Client: My starting design is a nanobody against a gamma-glutamylcyclotransferase family protein from Desulfobulbus.

Target: MNQFLFVYGTLKQGFPNHSLMKGAYCIGAGHTARKFAMYKHVVPYVIKGQAVTHIHGEVYSIHPSMLETLDLFEGNPVWNCRELVDVVLDADASQVSAWMYFSDTAVGDLVESGVYTRD

Starting nanobody: QVQLQESGGGLVQPGGSLRLSCAASGSILIPRLMGWYRQDPGKGRELVALINDRGKTKYAGSVKGRFTISRDNAKNTVYLEMSSLKPEDTAVYYCNAWIMVSGEYFGEFWGQGTQVTVSS

Folding the sequences together gives this model.
């Protein structure tokens, strides 16, 4: 049974690590229903405990085995923990429950827009 | 320049064992993720096993219980111990690694592949 994953960083289409998403199906762009804080040094870090802005990204339908692979890459639960969050899809404003990776440590500058872009 | 070099492939009878090795050279950083994929001629590449820099592993269902992945971070080397080999394990086995190349960006690297043939 497929699950949803919300990605906001280097896993997004057109970003360096997107090949890890091979085999996943993109549902569309969206943003988190709750506010969080995104920080960026080179890559983004999203912190749960600060409500700054909605985080923008992409929702994918993924096989559970792919989620296990991404957990290895993201270092879950030691470096990043994942939690289910509500995501509002841009196309039709529908909501889906999707996994999202969070860091408890942030480096770099606050991204006030909640949108990670390549430099 | 990062290079991955596989070794240990060959011809083996059903039920036999092989050990594949893959060494990463050209990087001072240990790979975040290393592993093995395999490919039959004319088919897509499939995951066999992965191991991260903390030793956590993932296996394809078809090899679980028969294959063991391990790594030696001092040598930037990943190993695949294959036992109870079956004809359907016949494939070219490719080493894969994700290594930080600039800032916190990761590059994906592949070896050239090593043939494993399971045939009587």

How does it sit?

Consultant: The structures here are model-generated, and the binding effects are predicted from them, not measured. Numbering runs sequentially along each chain, not by an antibody scheme.

The binder's L33, L50, W98 and F106 gather around the target's helical L72 and F73, while its R32 and N52 hydrogen-bond to the backbone there. CDR3 also reaches the target's loops around P16 and V43.

Client: How does G103->E stack up against the starting design?

Consultant: Behind it in predicted binding. This CDR3 glycine only grazes target V42, and with glutamate the model finds no reliable pose. A charged side chain may sit poorly beside that hydrophobic residue.

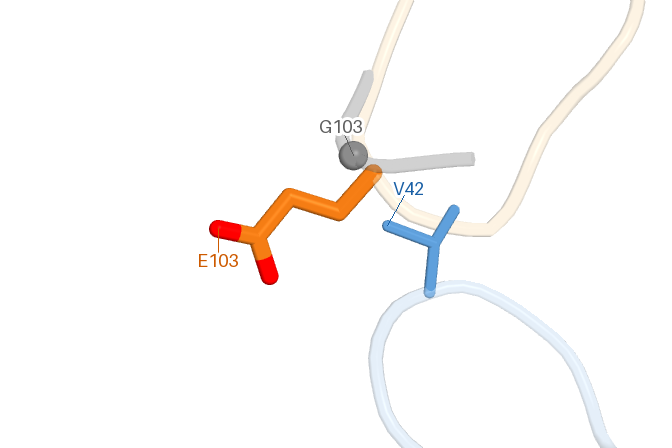
G103->E near target V42, with the old side chain gray, the new one orange and target residues blue. These views use one predicted model apiece and draw its polar contacts as dashes; the text counts only contacts that most of the models share.

Client: Does T57->R in CDR2 hurt binding?

Consultant: No, predicted binding is essentially unchanged. Threonine just brushes target L72, and arginine makes no lasting contact. Binder Y105 gains contacts with target T10 and Y116, without evident benefit. The starting sequence remains the working design.

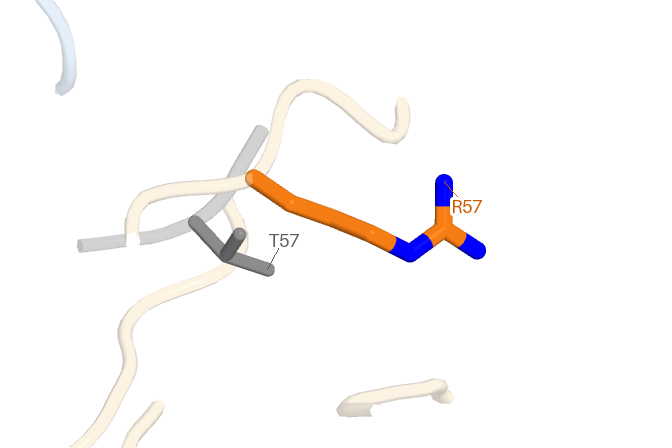
T57->R, with no target residue close enough to draw.

Client: Would you class K58->L as affinity-enhancing, affinity-reducing or neutral?

Consultant: Affinity-enhancing, as modelled. Lysine, at the edge of CDR2, lies against target S65 and E68. Leucine rests on E68, T69 and L72, plausibly extending the hydrophobic cover over that helix. Binder E104 also gains hydrogen bonds to target H41 and the backbone of V42 and V43. This mutant becomes the working design.

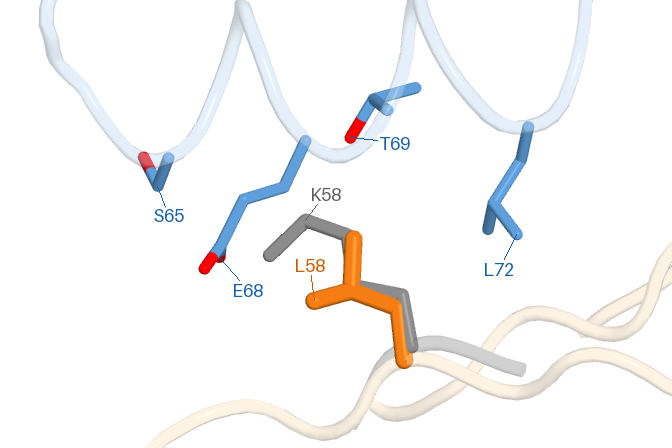
K58->L beside target S65, E68, T69 and L72.

Client: Is the mutant with R32->L and L58->R better, worse or the same?

Consultant: Far worse in the prediction, with no dependable pose. Leucine cannot make the side-chain hydrogen bond from CDR1's R32 to the target's F73 backbone, and arginine puts a charge where L58 meets target L72. Either swap could be responsible.

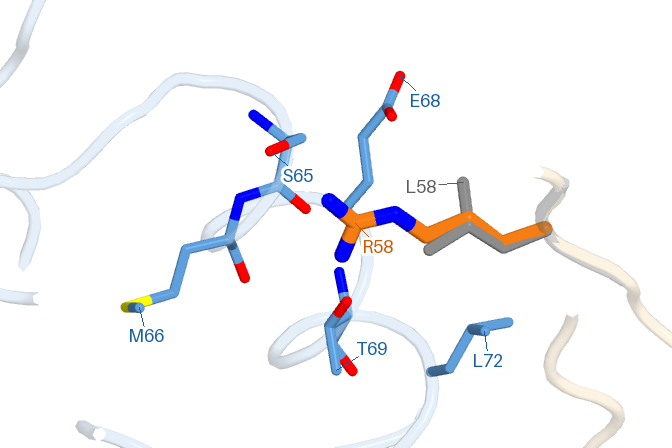
L58->R, laid onto the earlier design's pose, near target S65, M66, E68, T69 and L72.

Client: How does Y105->T affect the thermodynamic favourability of binding?

Consultant: It is predicted to stay about level. The CDR3 tyrosine touches target T10, P16, V42 and V43 and hydrogen-bonds to Y116, while threonine keeps only P16. New backbone hydrogen bonds from binder E104 and F106 to target N17 may compensate. The working design keeps tyrosine.

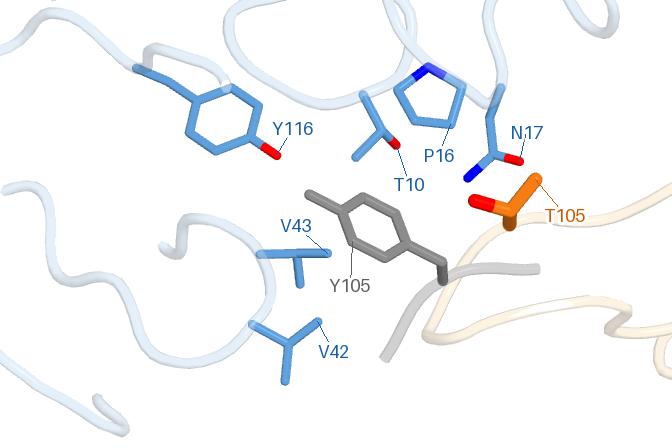
Y105->T among target T10, P16, N17, V42, V43 and Y116.

Client: Where does G103->P stand against the working design?

Consultant: Ahead of it, by prediction. Glycine has no steady contact here, and proline only skims target V42, V43 and P77. The pose shifts, however. Binder E104 forms a salt bridge with target R118, and the backbone of E104 and F106 hydrogen-bonds to target N17, while contacts with target W79 are lost. Proline restricts the backbone, so it may hold CDR3 in a useful shape. It is carried forward.

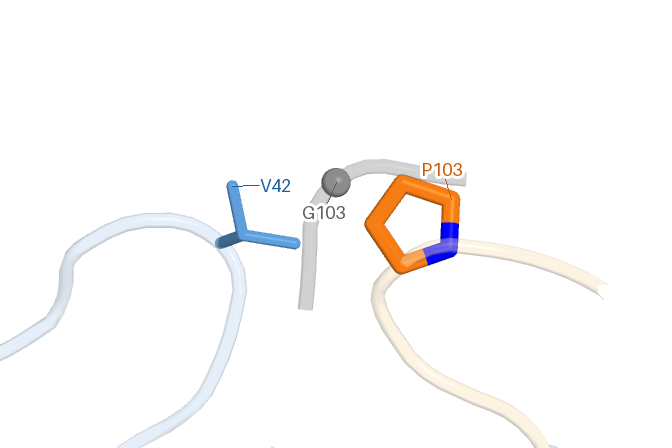
G103->P beside target V42.

Client: With that proline in place, does Y105->T hurt?

Consultant: No, computed binding hardly moves. Both residues rest on target P16, so the ring seems dispensable. Binder E104 gains contact with target V43 but loses its bridge to R118. The swap is not kept.

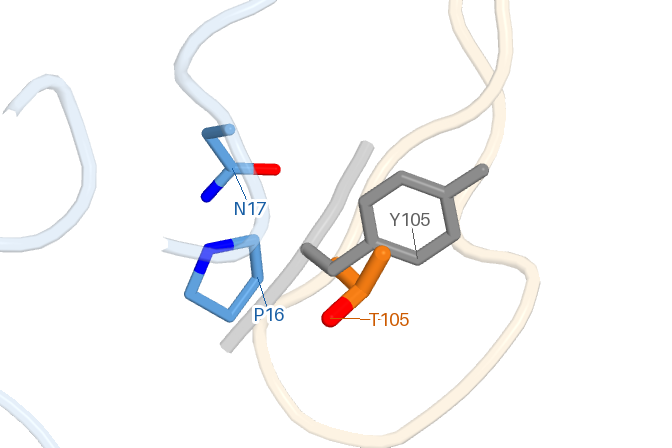
Y105->T near target P16 and N17.

Client: How would you classify E104->H together with Y105->F?

Consultant: As strongly affinity-reducing in the model. Phenylalanine still meets target P16, but histidine, lying against target V42 and V43, loses glutamate's R118 salt bridge and backbone bond to N17. The pose shifts, and binder L33 and W98 come off target F73. Losing the acid is a plausible cause, though the swaps are not separated.

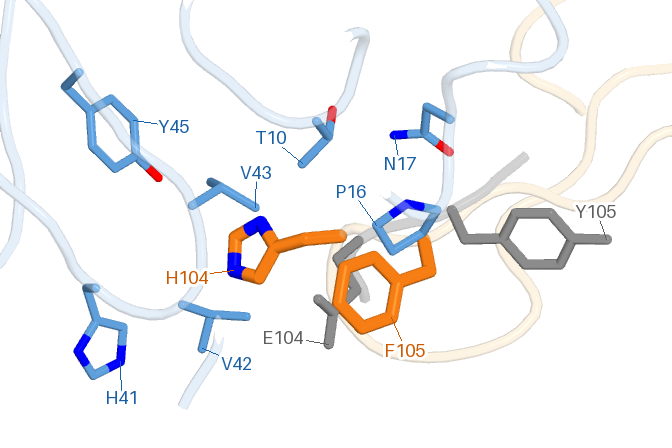
E104->H and Y105->F near target T10, P16, N17, H41, V42, V43 and Y45.

Client: Is K56->R with F106->Y better, worse or the same?

Consultant: Worse, the predictions say. CDR2's lysine lies against target L72, whereas arginine only grazes L72, P77 and V78. Tyrosine keeps phenylalanine's contacts with target N17 and F73 but not P77. Binder L33 and W98 leave F73, and the R118 bridge goes. This mutant alone cannot tell us which swap matters.

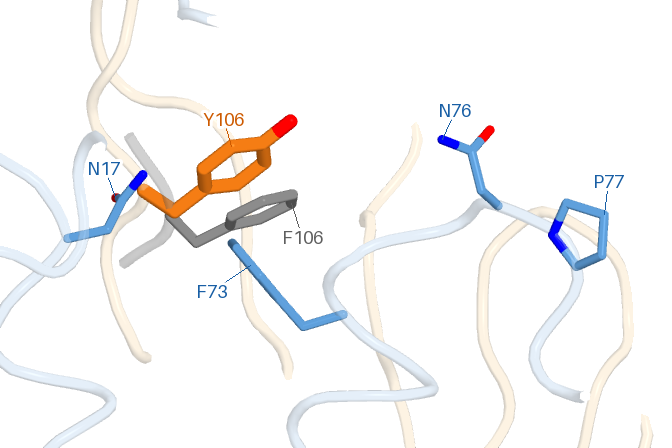
F106->Y beside target N17, F73, N76 and P77.

Client: What do E104->D and Y105->T together do to the favourability of binding?

Consultant: It goes up greatly in the prediction. Aspartate keeps the R118 salt bridge, the backbone bond to N17 and the contact with V42, giving up target P16, which threonine touches as tyrosine did. Y105->T alone was neutral on this same design, pointing to aspartate, by itself or in combination. The shorter acid may hold the bridge with less freedom to lose, though the contacts do not explain so large a gain. Both swaps join the working design.

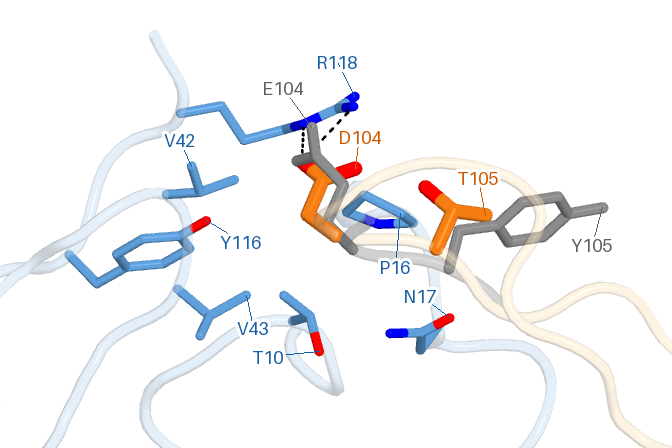
E104->D and Y105->T among target T10, P16, N17, V42, V43, Y116 and R118.

Client: How does L58->Y stack up?

Consultant: Far behind in modelled binding. Leucine fits against target E68 and L72, but tyrosine yields no trustworthy pose. Its large, rigid ring may not fit against the helix.

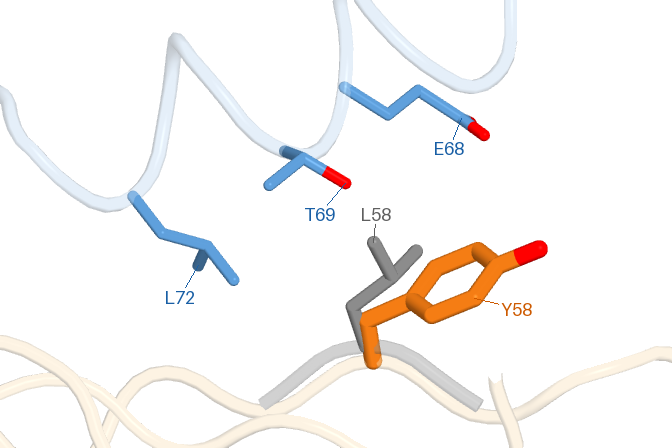
L58->Y, laid onto the earlier design's pose, near target E68, T69 and L72.

Client: Does R54->Y with F106->Y hurt binding?

Consultant: Yes, it is predicted to hurt a great deal. CDR2's arginine lies along target G75 and N76. Tyrosine there hydrogen-bonds to their backbone and reaches P77, while Y106 keeps the contacts with target N17 and F73. Binder W98 loses F73, but the contacts otherwise look richer and do not account for the drop.

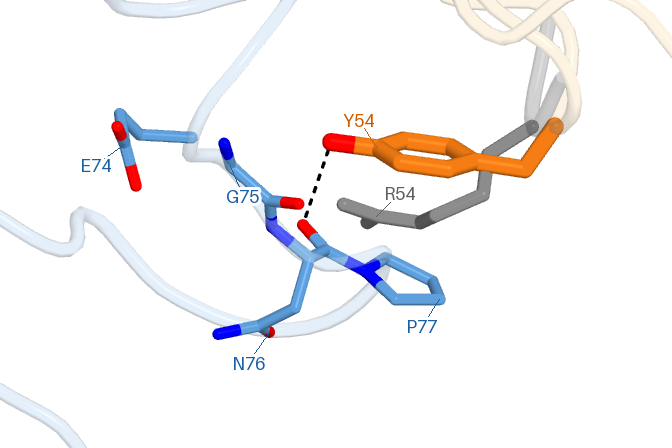
R54->Y beside target E74, G75, N76 and P77.

Client: Which class does I30->T fall into?

Consultant: Neutral for predicted affinity. Neither residue at this CDR1 position makes steady contact with the target, which probably explains the tolerance. The working design is unchanged.

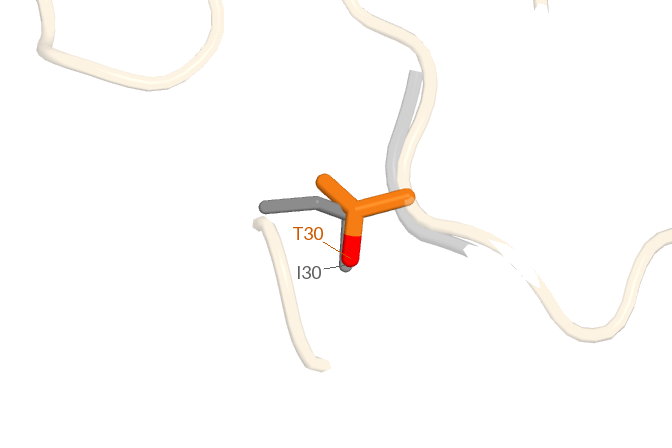
I30->T, with no target residue near enough to show.

Client: Is R54->Y alone better, worse or the same?

Consultant: Far worse, as computed, so it could account for the earlier pair's drop. Tyrosine now only brushes target G75, N76 and P77, and binder D104 loses target V42. Arginine's flexibility, or its charge near target E74, may suit this loop better than a ring.

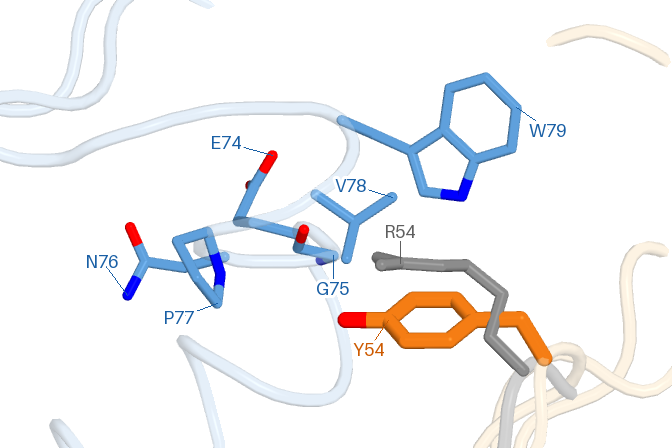
R54->Y near target E74, G75, N76, P77, V78 and W79.

Client: And how does F106->Y alone affect the favourability of binding?

Consultant: It is essentially unaffected in the model. Tyrosine preserves the backbone bond to target N17 and the packing on F73, although binder W98 loses F73. That casts suspicion on K56->R in the earlier pair, though the background has since changed. Phenylalanine stays.

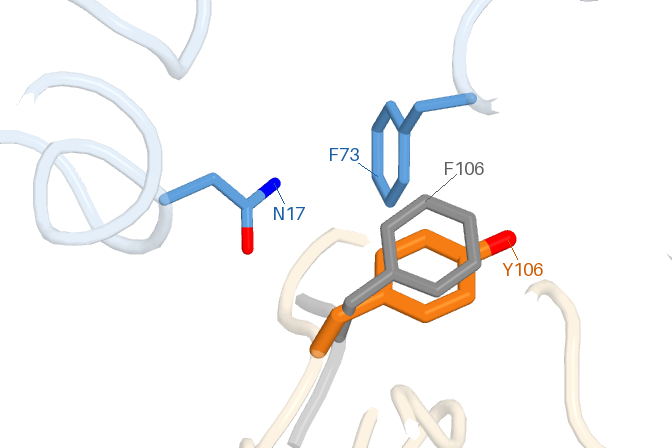
F106->Y beside target N17 and F73.

Client: How does L50->I with D104->S compare with the working design?

Consultant: It is predicted to fall far behind. Isoleucine keeps leucine's contact with target L72 and adds T69. Serine retains the backbone bond to N17 but loses V42 and the R118 bridge, and binder W98 slips off F73. The missing charge is the likelier cause, but neither swap is isolated.

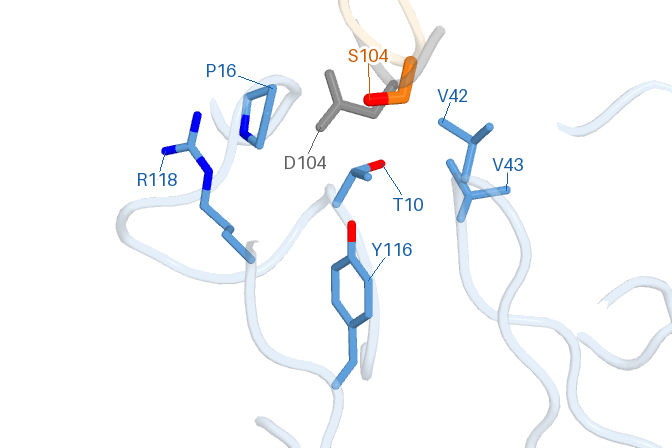
D104->S near target T10, P16, V42, V43, Y116 and R118.

Client: Does L58->I hurt?

Consultant: No, expected binding is much the same. Isoleucine keeps target E68 and L72 and adds T69, consistent with a preference for a medium-sized aliphatic side chain. Leucine stays.

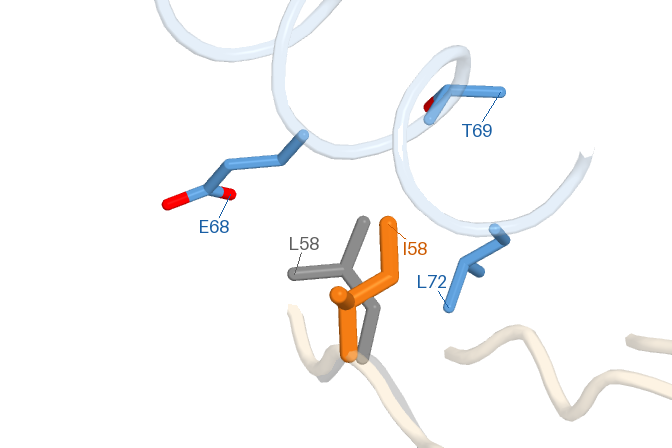
L58->I beside target E68, T69 and L72.

Client: Which design is best overall?

Consultant: The one carrying K58->L, G103->P, E104->D and Y105->T. Its predicted binding is far better than the start's, and its interface is modelled with confidence.

Final nanobody: QVQLQESGGGLVQPGGSLRLSCAASGSILIPRLMGWYRQDPGKGRELVALINDRGKTLYAGSVKGRFTISRDNAKNTVYLEMSSLKPEDTAVYYCNAWIMVSPDTFGEFWGQGTQVTVSS

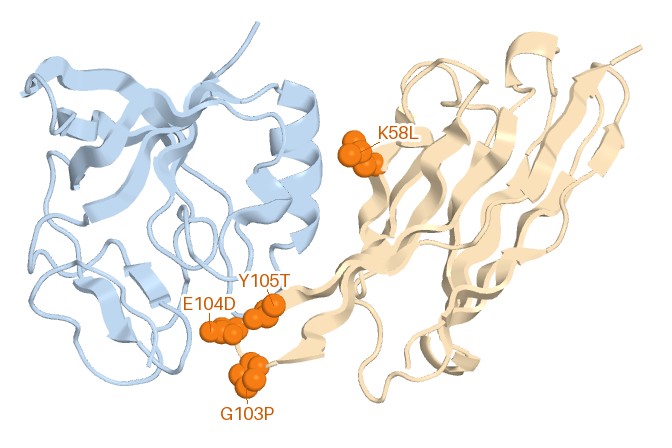
The final complex, with the target pale blue, the binder pale orange and side chains that differ from the start as orange spheres.

Client: So what does this target want from a binder?

Consultant: The predictions favor hydrophobic cover over target L72 and F73, supplied by binder L33, L50, W98 and F106, with leucine or isoleucine at 58. Binder R32 and N52 add hydrogen bonds to the backbone there, though neither was varied alone.

In CDR3, they favor proline at 103 and an acid at 104 facing target R118, best as aspartate beside T105, with the backbone of 104 and 106 bonding to target N17. Binder positions 30, 57, 105 and 106 tolerate the single swaps tried.

They argue against tyrosine at binder 54 or 58 and glutamate at 103. With less certainty, because those swaps came in pairs, they also discourage losing the acid at 104, replacing R32, or putting arginine at 56 or 58.